Fitting an antibody to a winged helix-turn-helix protein

A surface that mixes oily side chains with positive charges poses a chemical problem: a binder must shield the former from water without stranding the latter. This site, formed by helices and a short loop of a winged helix-turn-helix domain-containing protein from Aureimonas, presented that mixture to an antibody Fv. All structures and binding effects described here were computed, and none was tested experimentally.

Target sequence: MAERAQDKLFLDDKEIAARLGVRAAMFPSIAQVLEKDGFPRRDPLFEDKRYWPACRSYLDRRQGVRQDDDGALPLNPDGKENWS

Starting antibody: VH: QVQLVESGGGVVRPGRSLRLSCAASGFTFSKSVMNWVRQAPGKGLEWVAYIESDGKIKYYRDSVKGRFTISRDDSKNTLYLQMNSLRTEDTAVYYCARDDDFLLPNGFIIVAIAVWGLGTTVTVSS VL: DIVMTQSPLSLSVTPGEPASISCRSSQSLVNYFGYSAVDWYLQKPGHSPQLLIYLASNRASGVPDRFSGSGSGTEYTLKISRVEAEDVGVYYCMQYTTNRATFGQGTKLEIK

Predicted complex (target, then binder):
């Protein structure tokens, strides 16, 4: 059975660009800007691909999307000291 | 003085081949994304093919895929379109076109097709 | 491929009057960053196309400010605030959101 695209853990920049709705030719300049802000870098051990779950988490935070796995939130008692 | 000059058009019978050339000058050709766009007589514009600056990534419209090959020779500043198995519906003026880069304030570089040649005419008729 | 549908296909305008051309896409063209690679071109009679608007709303260099573009999602509009004789020609929208560009069918603008 062929591996479905949503099951891939590592994506190349062409695949990431497509998911963002941008052309592959535009992605290098976009990635350079985003990497300065913490976007996951390419991993030489994985054919210079990026770990997609980390990319998705970064992109969700950038858009203000709450993480969907917070059923056990690690809150301090007053909920204030982990904020910075 | 950015210029794109197409050549190699002509009249041919169906099933034959032609190779179009586009001579580029006034810019760094090796860094440019290039396109072919065609226009049948009295009709609208139709994108045909695309090649990235390093020549590794190419895209084609479905109706020409497998028959047409876009290529580039950066040492000659020339874009090519090899057109095989020509059909009457391939009759058109063929334009060579370059993407221009546009820098946005956030540092993103976006592109649009902005520089066009004069076109070369291909007529496929029996 | 993404289909771009223009309306009207032809329009006749009295000089000095406004004109508006619509383009509808078969799917949303807004990307993750909130912009759309929808471009507008003018092809004057006997000439190659020229870029007027890129990214839905940005005028290309040398394009008069009477030309403006707007839109998001599946609906995009080119407006000319005061049509001049030199504006005669065929206007095309084009999506360049993917590497497989597609044009609208064109809108011919004539002077009354």

Numbering runs sequentially along each chain. H: and L: mark the antibody's heavy and light chains, and unprefixed residues belong to the target. Each trial was compared with the parent sequence, the best design up to that point.

Trial 1 combined H:Y59D with L:Y32E, and predicted binding was far weaker. In CDR-L1, L:Y32 had rested against L20, L59 and Q63 and hydrogen-bonded to each, whereas H:Y59 in CDR-H2 only grazed K14. The variant could not be placed reliably. Glutamate plausibly suited the leucines poorly, but either mutation could have been responsible.

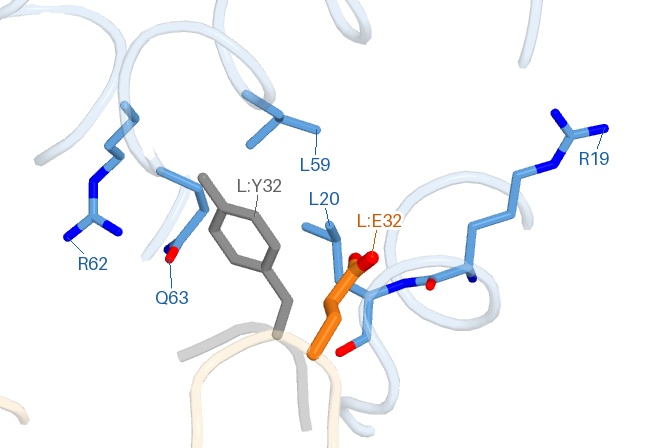
L:Y32E beside L20, L59 and Q63, with the old side chain gray, the new one orange and target residues blue. Dashes in these pictures mark polar contacts in a single prediction; some don't hold up in repeat predictions, and the text doesn't count them.

Trial 2 paired H:Y59D with L:F33D and gave weaker predicted binding. L:F33 had nestled among L20, V22, I30, L34 and R62. No dependable complex emerged, although burying aspartate in such oily surroundings would be expected to cost energy.

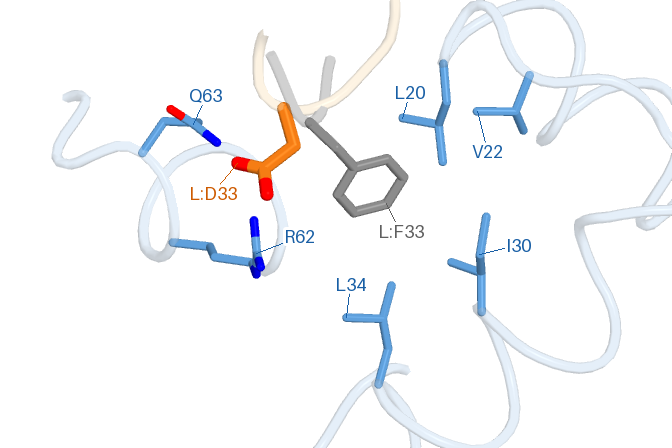
L:F33D among L20, V22, I30, L34 and R62.

Trial 3 introduced H:F108W and L:Y96D, leaving predicted binding far weaker. H:F108 in CDR-H3 had covered I30 and V33, while L:Y96 in CDR-L3 lay against R23 and hydrogen-bonded to it. With the new arrangement uncertain, contacts could not show whether added bulk or added charge was at fault.

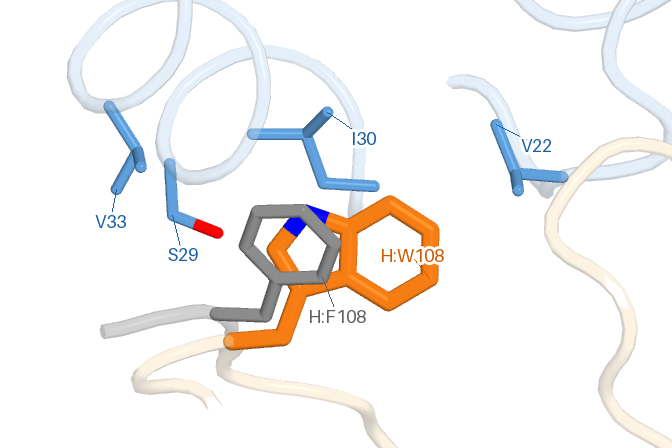
H:F108W near S29, I30 and V33.

In trial 4, H:I57E and L:Y96V made predicted binding far stronger. H:I57 in CDR-H2 had lacked a steady partner, but the glutamate lay along K14 and formed a salt bridge with it. L:V96 still touched R23, without the tyrosine's hydrogen bond. Charge pairing offered a plausible explanation, though neither mutation was tested alone. Both entered the parent sequence.

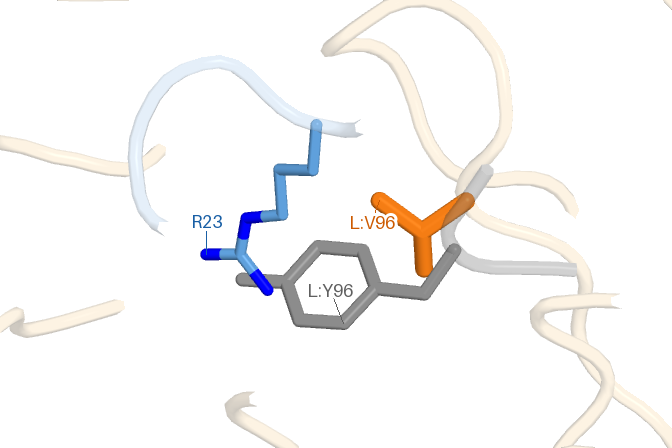
L:Y96V beside R23.

Trial 5 tested H:E52T with L:V96G, and predicted binding grew stronger. H:E52 had only brushed A24 and A25, whereas the compact threonine settled against A25. Glycine left L:96 with little contact to R23. Elsewhere, H:V33 met A25, H:Y59 met A24, and L:N31 exchanged contact with V22 for a hydrogen bond to the G21 backbone, while H:Y50 and H:V111 lost contact with R23. The smaller side chains may have let the antibody reseat itself, and both were kept.

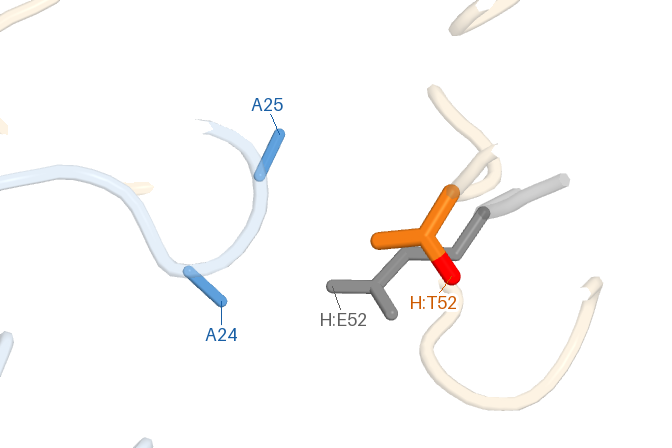
H:E52T next to A24 and A25.

With H:E57T and H:G107K in trial 6, predicted binding became far weaker. Threonine could not maintain the salt bridge to K14, and the lysine in CDR-H3 merely skimmed S29 and V33, as glycine had. The bond from L:N31 to G21 also disappeared. This was consistent with a useful charge pair at H:57, although replacing a flexible glycine might also have hurt.

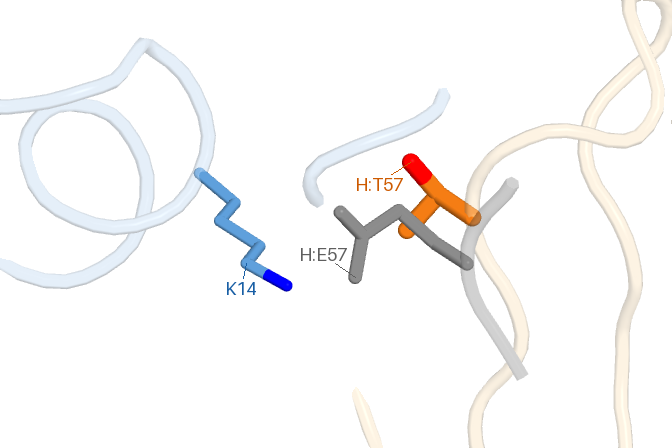
H:E57T beside K14.

Trial 7 made the single mutation H:Y59I, which gave far weaker predicted binding. The tyrosine had leaned on A24, and the variant had no trustworthy placement. A flat ring may have offered support that branched isoleucine could not, but that small contact hardly explained so large a loss.

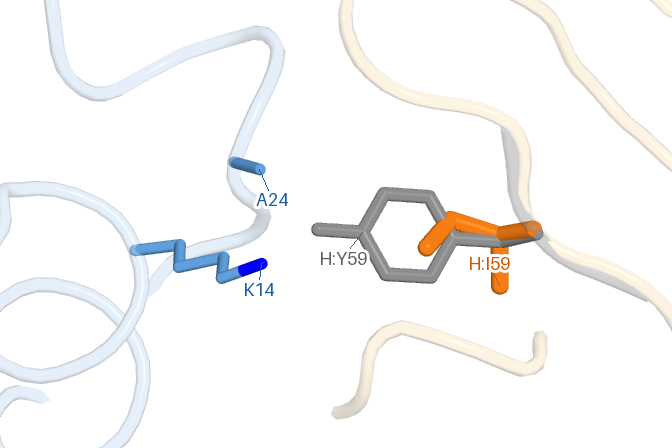
H:Y59I near K14 and A24.

Trial 8 brought H:N106W and H:F108Y into CDR-H3, and predicted binding was weaker. H:N106 had grazed V33 and H:F108 had covered I30 and V33, yet neither replacement held a steady contact. Neighboring H:I109 lost its backbone hydrogen bond to S29, and H:I110 left M26, suggesting that the larger residues had displaced the loop.

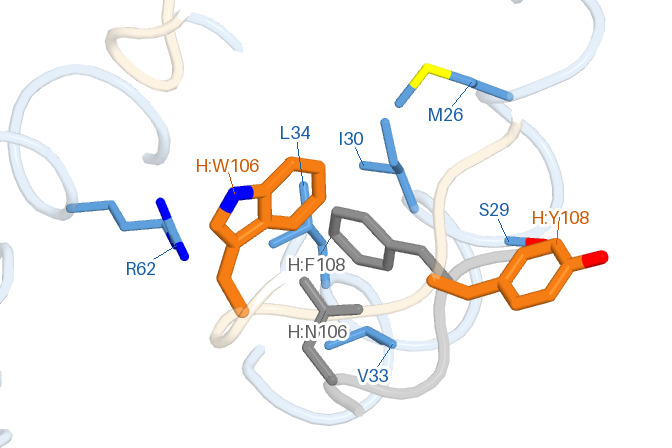
H:F108Y and H:N106W near M26, S29, I30 and V33.

In trial 9, H:I109T left predicted binding essentially unchanged. Threonine gave up the packing against S29 but preserved the backbone hydrogen bond, which needs no particular side chain, and H:Y50 regained contact with R23. The parent sequence retained isoleucine.

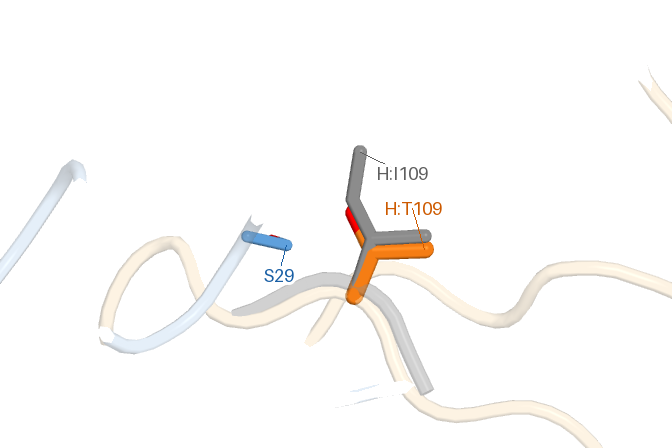
H:I109T beside S29.

Trial 10 tested H:F108L alone, and predicted binding was far weaker. Leucine still touched I30 and V33, although L:N31 lost its bond to G21. The local contacts did not explain the drop. Perhaps the broad phenyl ring fitted this helix in a way that hydrophobicity alone could not reproduce.

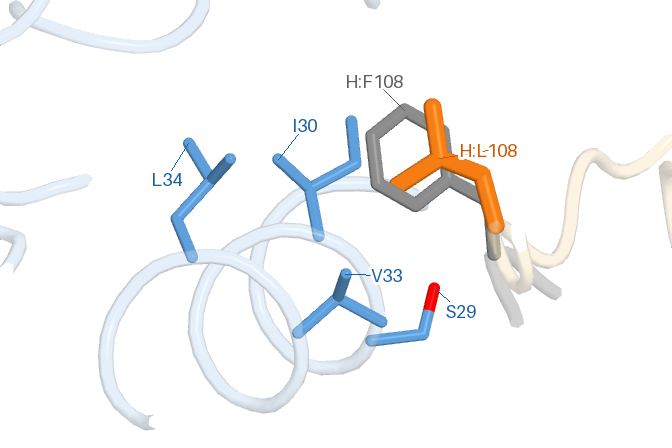
H:F108L near I30, V33 and L34.

H:V111L, in trial 11, produced stronger predicted binding. Valine at this CDR-H3 position had contacted only M26, while leucine also reached R23 and A25, and H:Y50 returned to R23. The longer side chain probably filled spare room without burying a polar group. It joined the parent sequence.

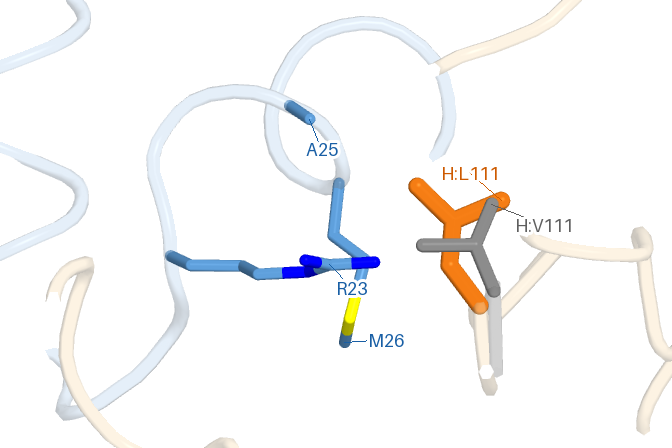
H:V111L beside R23, A25 and M26.

Trial 12 combined H:T52S and L:A37L, making predicted binding far weaker. Serine, lacking threonine's methyl group, lost hold of A25. In CDR-L1, leucine reached V22 where alanine had made no steady contact, but L:Y35 parted from M26 and L:T97 from G21. The missing methyl, crowding by leucine, or both could have outweighed the new contact.

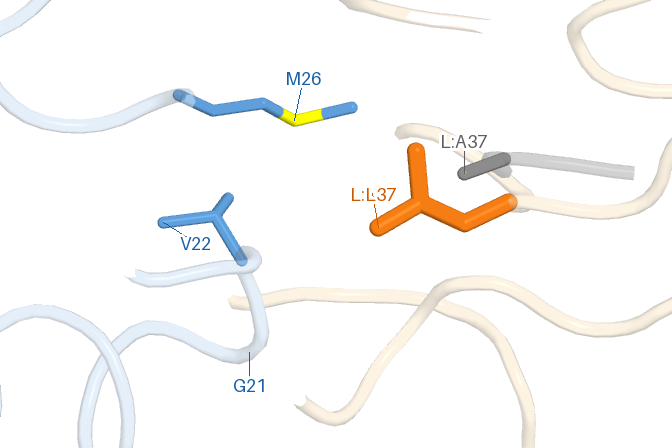
L:A37L near G21, V22 and M26.

After H:F108E and L:Y32V in trial 13, predicted binding was far weaker. In the parent sequence, H:F108 covered I30, V33 and L34, and L:Y32 spanned L20, L59, R62 and Q63. The variant's position was uncertain, but a charge facing the first patch and a short side chain facing the second both seemed poor matches.

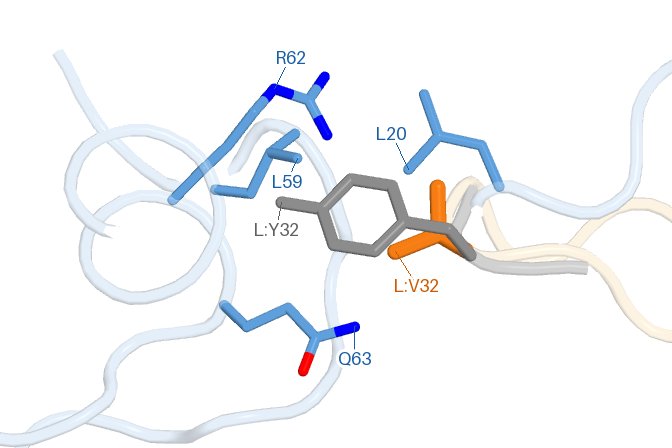
L:Y32V near L20, L59, R62 and Q63.

Trial 14 paired H:L111I with L:Y32T and yielded far weaker predicted binding. Isoleucine kept A25 and M26 but missed R23. Threonine still touched and hydrogen-bonded to L20, yet no longer reached L59, R62 or Q63. L:N31, L:F33 and L:N99 also lost interactions. Reduced reach at either mutated position may have loosened the wider interface.

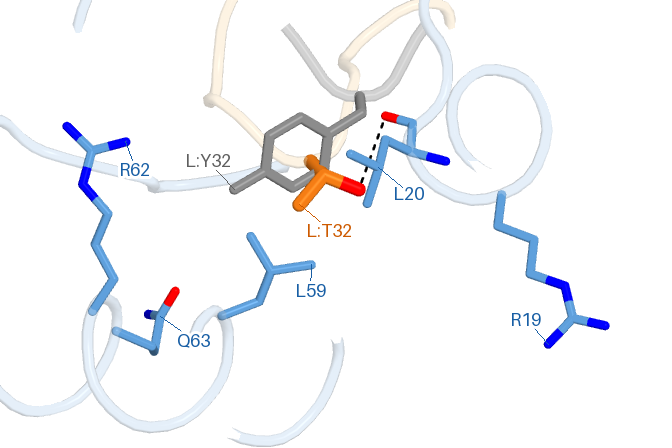
L:Y32T with L20, L59, R62 and Q63.

Trial 15 introduced H:S53D and L:Y35M, and predicted binding came out stronger. Neither serine nor aspartate at H:53 in CDR-H2 touched the target steadily. In CDR-L1, the tyrosine had rested on M26, whereas methionine only brushed M26 and I30. These contacts did not account for the gain, though longer-range attraction between aspartate and this basic site was possible. Both mutations were kept.

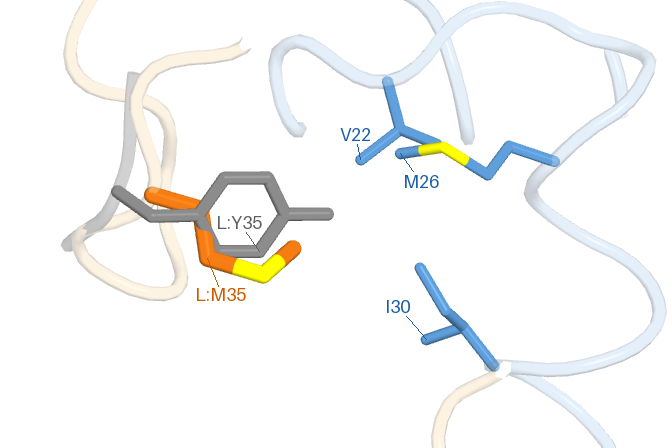
L:Y35M near V22, M26 and I30.

The best design carried H:E52T, H:S53D, H:I57E, H:V111L, L:Y35M and L:Y96G, and its predicted binding was far stronger than that of the starting antibody.

Final antibody: VH: QVQLVESGGGVVRPGRSLRLSCAASGFTFSKSVMNWVRQAPGKGLEWVAYITDDGKEKYYRDSVKGRFTISRDDSKNTLYLQMNSLRTEDTAVYYCARDDDFLLPNGFIILAIAVWGLGTTVTVSS VL: DIVMTQSPLSLSVTPGEPASISCRSSQSLVNYFGMSAVDWYLQKPGHSPQLLIYLASNRASGVPDRFSGSGSGTEYTLKISRVEAEDVGVYYCMQGTTNRATFGQGTKLEIK

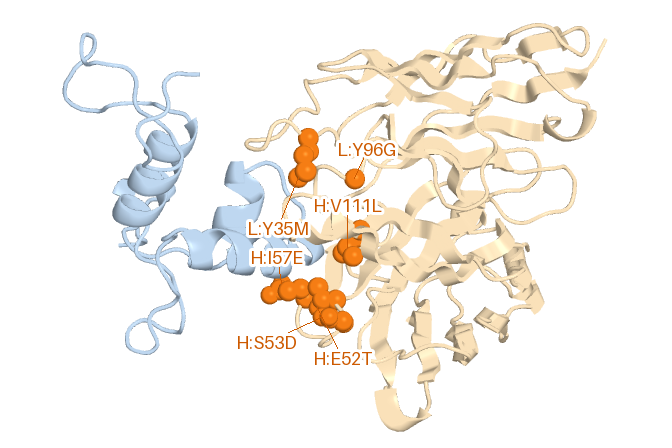
The final complex, with the target pale blue, the antibody pale orange and side chains that differ from the start as orange spheres.

For this target, the predictions favored aromatic rings over the hydrophobic surface: phenylalanine at H:108 against I30, V33 and L34, phenylalanine at L:33 among L20, V22 and I30, and tyrosine at L:32 stretching toward L59 and Q63. Acidic partners met the positive charges, H:E57 at K14 and the unvaried H:D99 at R23. Along R23 to M26, the preferred set was leucine at H:111, threonine at H:52, tyrosine at H:59 and glycine at L:96. Single mutations supported the choices at H:59, H:108 and H:111, while the rest relied on paired mutations or modeled contacts. The predictions argued against replacing the rings at H:59, H:108, L:32 and L:33 with acidic or smaller side chains and, more tentatively, against adding bulk at L:37 or from H:106 to H:108.